# Minibinder mutants against Glomeromycetes 5678_t:CDS:1

Target, possibly one domain of the protein: MPLDPEEEKIFHVGEKTKYQFSQVITRYLVKNNLSEAEIANRLGLDKNATAKLLRGYVENFSLDSLIAYVDKLHLPLQQAQSTNADVR

Starting binder, 92 residues: MEEEEEEEEEERRRRRRRRRRRRRRRIRRIRRSRREARQALRELYQGRSGGRLSPREVLKLIQEIKRIVAEIYKDASKLLEELEEELDEPEA

Backbone model:
């Protein structure tokens, strides 16, 4: 069983990184003057999940989800298309 | 003059396009690494399904998963730096 301090450091880095993504999303909302409701709609989240995200309560969010949210907020049409060759 | 304003606006559009392409490449790389980590987890469970992995085989697979996860967070940190730089730039 691998039980060493490096495992604990990796876990802490993971949670810190998730929190940092939530902070980027909040800054995006403020910079673009978006409401919580608009963010929830763009990300496909309910109000409770959106409030947790924007408050930094990220324990129940995966890193993959958080990256997908950032992707949706910045380039929704280009990132939503399945074939890049068709998009150009 | 009007031509100088058009050139400046076009340069800003090109700069935004280059940043978006770089961000997409980084996101694709992170997603590829996450698929690799999930595949390694599946190999750990499949090798254990009805069969036995030695303790050393289990440790080796766990160490490989930890290495891939560390790479994911390194790339995620670079994505965060790029996004914060973009957010710090004036938009007008």
């Amino acid at each position: 069983m691998p039980l060493d301090p490096e495992e604990e450091k990796i876990f802490h880095v993971g949670e810190k990184t998730k929190y940092q993504f939530s902070q980027v999303i909040t800054r995006y909302l403020v910079k673009n003057n978006l409401s919580e409701a608009e963010i929830a709609n763009r990300l496909g989240l309910d109000k409770n999940a959106t409030a947790k995200l924007l408050r930094g309560y990220v324990e129940n969010f995966s890193l993959d989800s958080l990256i997908a949210y950032v992707d949706k907020l910045h380039l929704p049409l280009q990132q939503a298309q399945s074939t890049n060759a068709d998009v150009r | 003059m009007e031509e100088e304003e058009e050139e400046e606006e076009e340069e800003r559009r090109r700069r935004r396009r280059r940043r978006r392409r770089r961000r997409r490449r980084r996101i694709r790389r992170i997603r590829r690494s996450r698929r690799e980590a999930r595949q390694a987890l599946r190999e750990l469970y499949q090798g254990r399904s009805g069969g036995r992995l030695s303790p050393r085989e289990v440790l080796k697979l766990i160490q490989e998963i930890k290495r891939i996860v560390a790479e994911i967070y390194k790339d995620a940190s670079k994505l965060l730096e790029e996004l914060e730089e973009e957010l710090d730039e004036p938009e007008a």

The site is mostly helical. The binder's first helix lies against target Asp64 and Ile67, while its second runs from target Ile10 past Phe21 and Val24 to Arg27 and Lys31. All structures and outcomes here are computed, not measured. Every mutation is in the binder, and each mutant is compared with the current lead, initially the starting design.

## Arginine 20 to methionine, lysine 66 to isoleucine, alanine 76 to methionine

A quick pass suggests these mutations hurt predicted binding. No reliable pose emerges. In the lead, Lys66 rests on target Ile10 and Ala76 on target Phe21, where methionine may be too bulky.

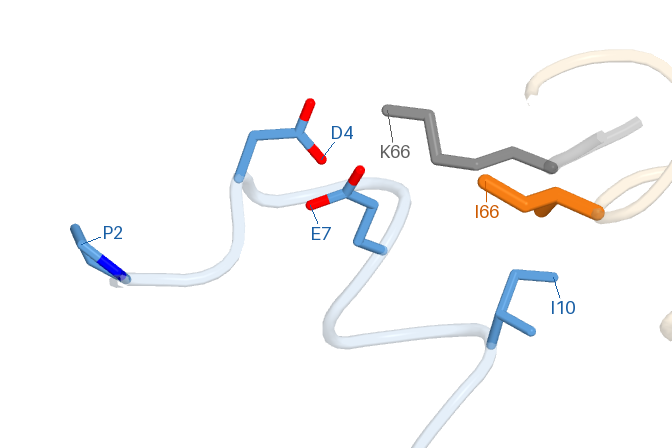
Lysine 66 to isoleucine near target Asp4, Glu7 and Ile10, with the old side chain gray, the new one orange and target residues blue. Throughout, dashed lines are the polar contacts of just the one model drawn; some don't hold up in repeat predictions, and the text doesn't count them.

## Arginine 23 to tyrosine, isoleucine 30 to tryptophan, leucine 83 to histidine, glutamate 84 to aspartate

The predicted outcome for binding is a decline. The mutant's placement is uncertain. Tryptophan may crowd target Ile67, and polar histidine may poorly replace Leu83 against target Val24 and Val70.

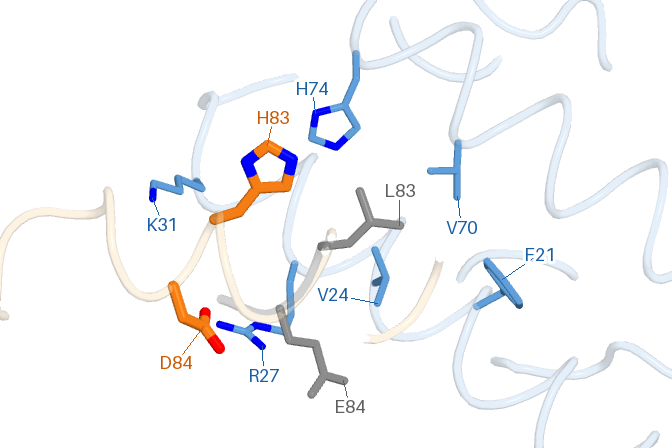
Leucine 83 to histidine and glutamate 84 to aspartate, overlaid on the earlier pose near target Val24, Arg27 and Val70.

## Arginine 20 to tryptophan, isoleucine 27 to lysine, tyrosine 73 to asparagine, leucine 80 to phenylalanine

Per the model, this set probably lowers affinity sharply. It yields no dependable pose. Lysine brings charge to the contact with target Ile67, and small, polar asparagine seems ill suited to Tyr73's place against target Val13, Gly14, Thr17 and Leu63.

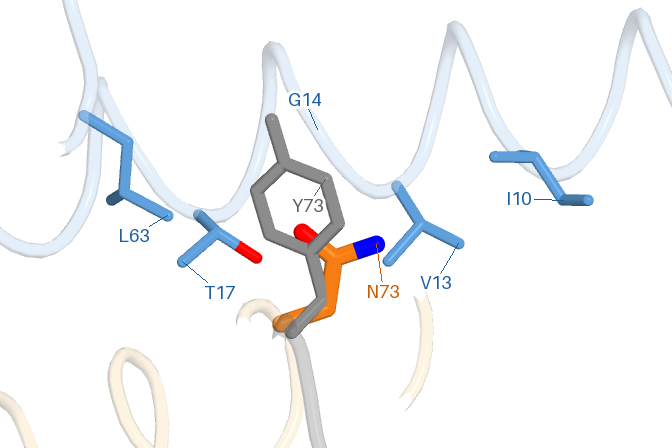
Tyrosine 73 to asparagine, overlaid on the earlier pose near target Val13, Thr17 and Leu63.

## Arginine 23 to lysine, isoleucine 30 to valine, lysine 66 to leucine, glutamate 84 to methionine

Predicted affinity declines from the current lead. The docking is unresolved. Shorter valine may struggle to reach target Ile67, and leucine removes a positive charge near target Asp4 and Glu7.

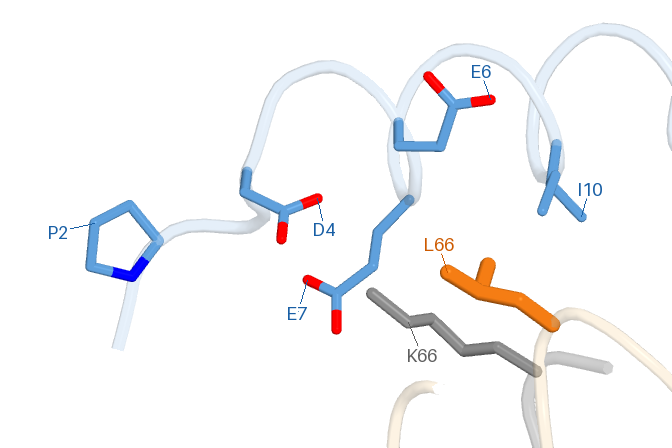
Lysine 66 to leucine near target Asp4, Glu7 and Ile10.

## Arginine 34 to phenylalanine, tyrosine 73 to leucine, aspartate 88 to asparagine

With these mutations, binding rises greatly, per the model. The pose shifts. Phe34 gives up arginine's salt bridge to target Asp64 but lies against both that residue and target Leu63. Binder Arg31 and Arg38 take over the charge pairing, and Arg31 also meets target Ala68.

Leu73 keeps only target Val13 among tyrosine's partners, while Asn88 replaces a salt bridge to target Arg27 with a hydrogen bond. The gain may come from the reseating as a whole, and no single mutation can be credited. All three carry forward into the new lead.

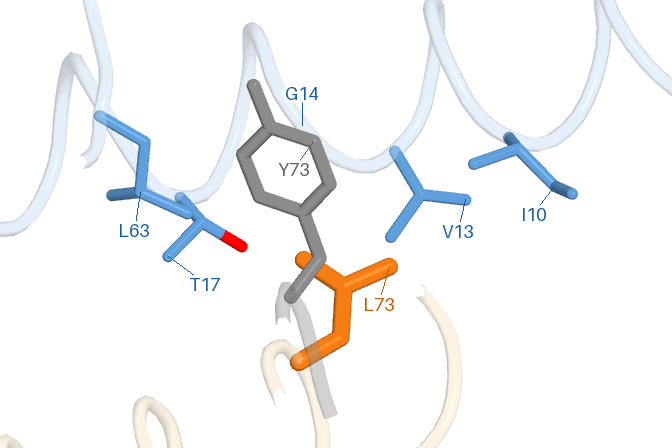
Tyrosine 73 to leucine near target Val13, Thr17 and Leu63.

## Isoleucine 27 to histidine, phenylalanine 34 to tyrosine, isoleucine 62 to valine

On a quick pass, predicted binding seems to suffer badly. The model cannot settle on a pose. Ile27 sits against target Ile67 and Asp71, and Phe34 against target Leu63, so added polarity may weaken both patches.

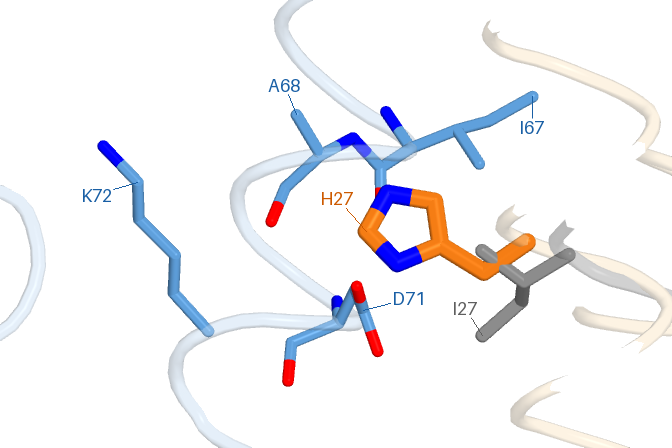
Isoleucine 27 to histidine, overlaid on the earlier pose near target Ile67 and Asp71.

## Isoleucine 30 to tyrosine, leucine 73 to glutamine, leucine 79 to histidine, glutamate 84 to aspartate

The computed result is a steep decline in binding. No trustworthy pose results. More polar side chains replace the aliphatic ones covering target Ile67, Val13 and Phe21, plausibly making those surfaces harder to bury.

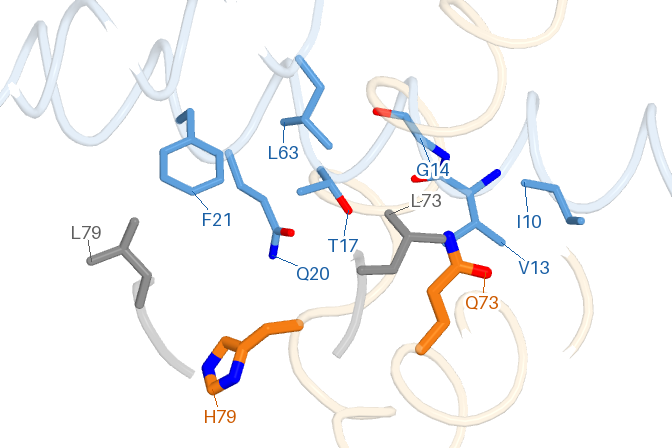
Leucine 73 to glutamine and leucine 79 to histidine, overlaid on the earlier pose near target Val13 and Phe21.

## Arginine 31 to glutamine, leucine 83 to glycine, glutamate 89 to isoleucine

The model suggests this trio probably cuts affinity heavily. Its position on the target is unclear. Glutamine cannot keep Arg31's salt bridge to target Asp64. Glycine removes the side chain touching target Val24, Val70 and Leu75, and may loosen the helix.

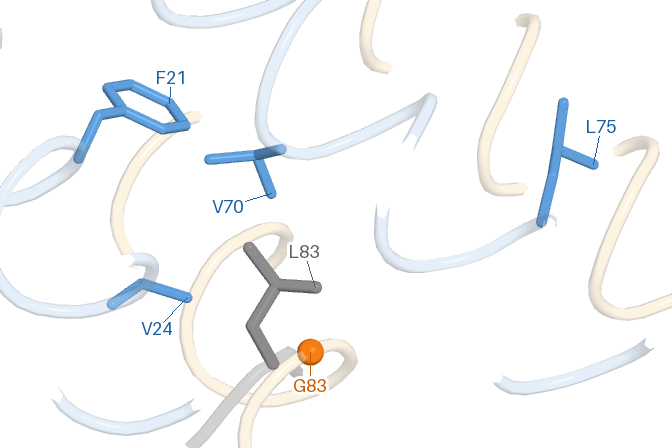
Leucine 83 to glycine near target Val24, Val70 and Leu75.

## Isoleucine 27 to methionine, arginine 48 to phenylalanine, glutamate 84 to aspartate, asparagine 88 to valine

Expected affinity falls far below the current lead's. No firm pose is found. Valine cannot reproduce Asn88's side-chain hydrogen bond to target Arg27, and flexible methionine may fit target Ile67 less snugly.

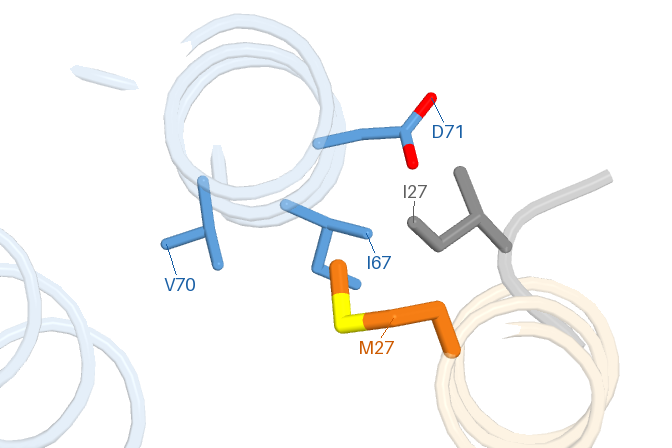
Isoleucine 27 to methionine near target Ile67, Val70 and Asp71.

## Arginine 23 to glutamate, arginine 24 to lysine, alanine 76 to proline

With this set, modelled binding drops steeply. The binder adopts a different pose. Glu23 hydrogen-bonds to target Gln78, but Lys24 loses arginine's salt bridge to target Asp71. Pro76 leaves target Phe21, perhaps because proline distorts the helix.

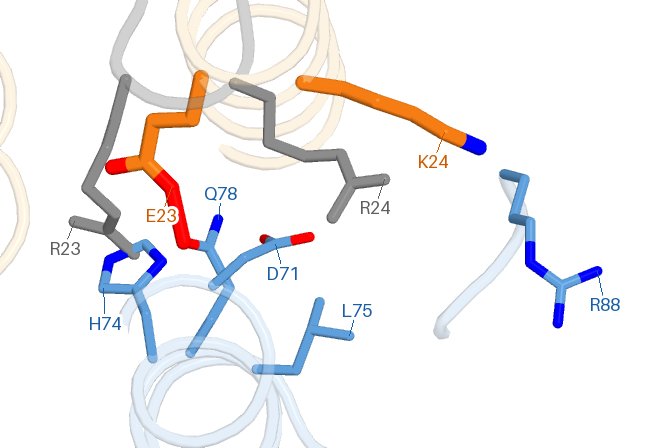
Arginine 23 to glutamate and arginine 24 to lysine near target Asp71 and Gln78.

## Isoleucine 30 to methionine, arginine 31 to histidine, leucine 79 to methionine, leucine 87 to glutamate

At a quick look, these mutations seem to hurt predicted binding severely. The complex is not reliably placed. Histidine probably forfeits the salt bridge to target Asp64, and glutamate puts a charge where Leu87 nestles against target Val24, Arg27 and Tyr28.

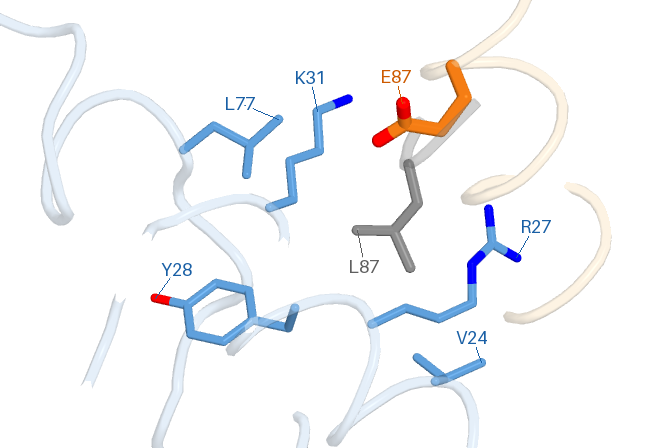
Leucine 87 to glutamate, overlaid on the earlier pose near target Val24, Arg27 and Tyr28.

## Phenylalanine 34 to methionine, lysine 66 to arginine, glutamate 89 to threonine

The modelled outcome for binding is a decline. Met34 keeps phenylalanine's partners, and Arg66 stays on target Ile10 while trading a salt bridge to target Asp4 for one to Glu6. Thr89 loses the backbone hydrogen bond to target Lys31. Binder Arg31 also leaves target Ala68, and binder Arg38 parts from target Asp64, so the cost may be spread out.

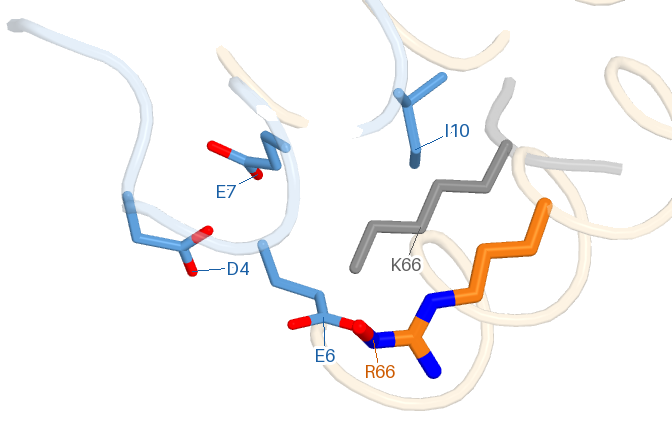
Lysine 66 to arginine near target Asp4, Glu6 and Ile10.

## Arginine 38 to lysine, isoleucine 72 to aspartate, glutamate 89 to glutamine

Per the model, these changes probably reduce affinity greatly. Though still positive, Lys38 loses the salt bridge to target Asp64 and only grazes target Ser62. Asp72 loses a faint contact with target Leu63, while Gln89 keeps the backbone bond to target Lys31. New contacts from binder Arg31, Phe34 and Arg35 apparently fail to offset losses that include binder Ile30 leaving target Ile67 and binder Leu83 leaving target Val24.

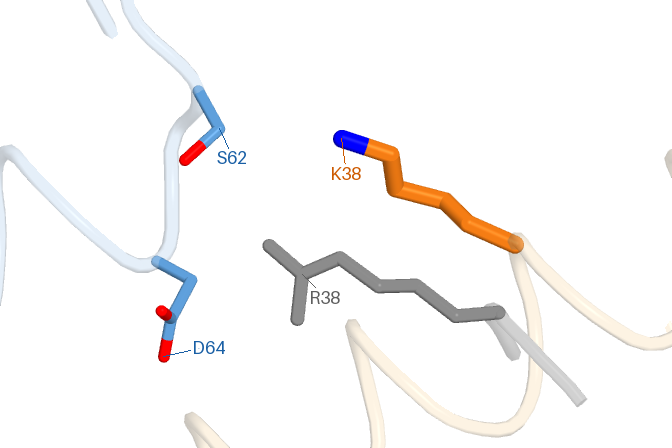
Arginine 38 to lysine near target Ser62 and Asp64.

## Arginine 38 to lysine, valine 69 to lysine, leucine 73 to lysine, leucine 87 to isoleucine

Computed affinity shows a large decline from the current lead. No convincing pose appears. Lysines at 69 and 73 bring charge to hydrophobic target Ile10 and Val13, and isoleucine's earlier branch may fit poorly beside target Tyr28.

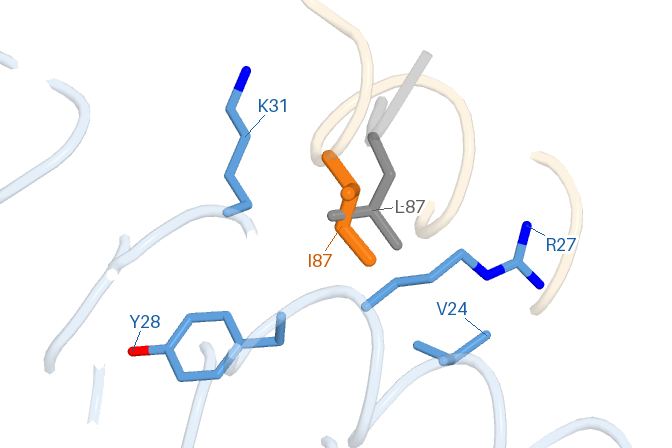
Leucine 87 to isoleucine near target Val24, Arg27 and Tyr28.

## Arginine 23 to valine, phenylalanine 34 to histidine, leucine 80 to glutamine

With this trio, binding falls sharply, per the model. The pose is undetermined. Phe34 covers target Leu63, and Leu80 covers target Gln20 and Phe21, jobs that polar replacements probably do less well.

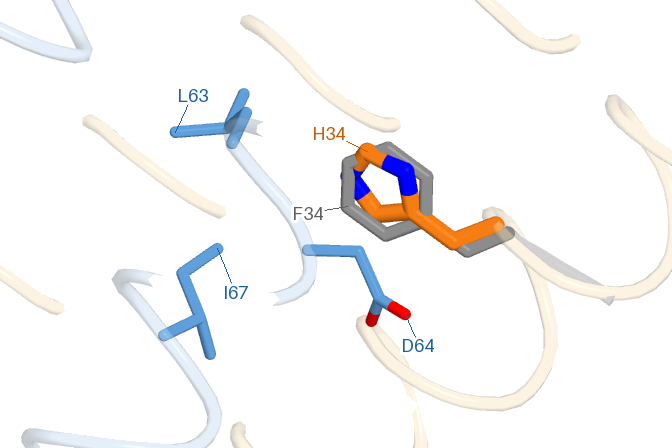
Phenylalanine 34 to histidine, overlaid on the earlier pose near target Leu63, Asp64 and Ile67.

## Valine 69 to glutamine, alanine 70 to asparagine, glutamate 84 to asparagine, alanine 92 to valine

A quick pass suggests these mutations help predicted binding. Gln69 retains valine's contact with target Ile10, and Asn70 adds one that alanine lacks. Asn84 hydrogen-bonds to target Arg27, which glutamate only brushes. Val92, like alanine, makes no lasting contact. The two added contacts plausibly explain the gain, though neither is tested alone. All four mutations carry forward into the new lead.

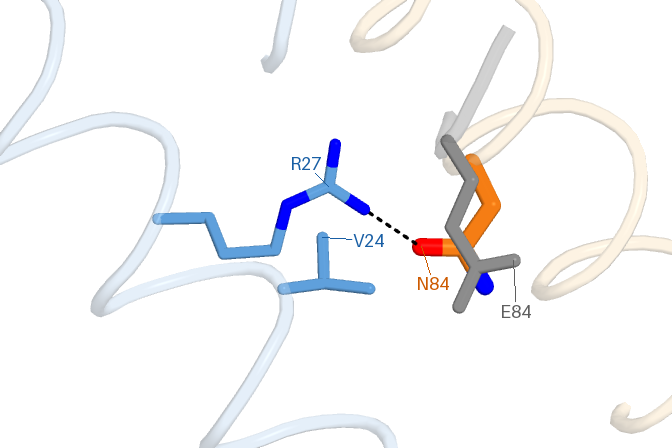
Glutamate 84 to asparagine near target Val24 and Arg27.

## Glutamate 43 to arginine, lysine 66 to histidine, lysine 74 to alanine, asparagine 88 to aspartate

The predicted effect on binding is a decline. His66 loses all of lysine's contacts, including salt bridges to target Asp4 and Glu6. The pose shifts, and binder Asn70 and Leu73 also leave target Ile10. Asp88 regains a salt bridge to target Arg27, apparently too little to compensate. Positions 43 and 74 have no steady target contact before or after.

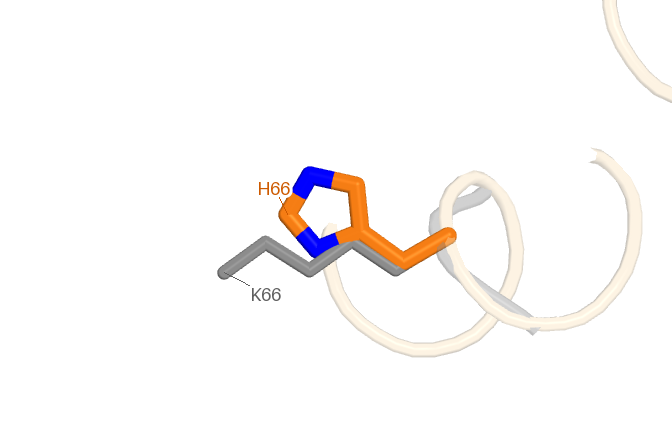
Lysine 66 to histidine, with the old binder overlaid on the new pose and no target residue near enough to draw.

## Final design and interface preferences

The best design carries Phe34, Gln69, Asn70, Leu73, Asn84, Asn88 and Val92. It has a confidently modelled interface and is predicted to bind far better than the start.

Final sequence: MEEEEEEEEEERRRRRRRRRRRRRRRIRRIRRSFREARQALRELYQGRSGGRLSPREVLKLIQEIKRIQNEILKDASKLLEELNEELNEPEV

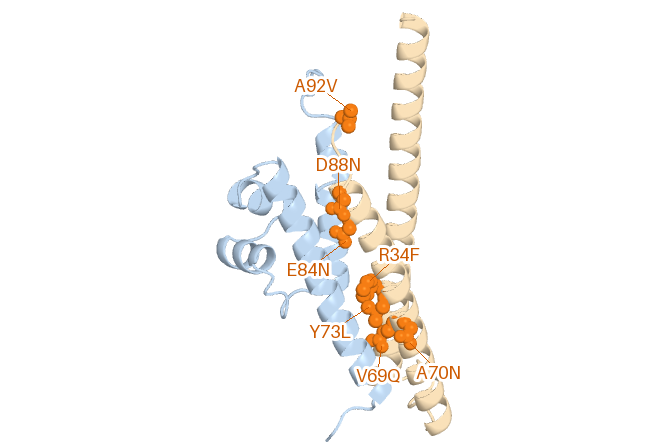
The final complex, with the target pale blue, the binder pale orange and side chains that differ from the start as orange spheres.

Because mutations come in groups, preferences at single positions are inferences. On the binder's first helix, the predictions favor isoleucines at 27 and 30 against target Ile67, phenylalanine at 34 over target Leu63, and arginines at 31 and 38 paired with target Asp64.

On the second helix, they favor Lys66 reaching target Asp4 and Glu6, with neutral amides at 69 and 70 and leucine at 73 around target Ile10. Small Ala76 and leucines at 79, 80, 83 and 87 cover the hydrophobic strip of target Phe21, Val24 and Tyr28. Asparagines at 84 and 88 hydrogen-bond to target Arg27.

The predictions argue against polar or charged replacements for these leucines and isoleucines, large aromatics at 30, and glycine or proline within the second helix. Even swaps that keep the charge, such as lysine at 38 or arginine at 66, appear only in mutants predicted to bind less well.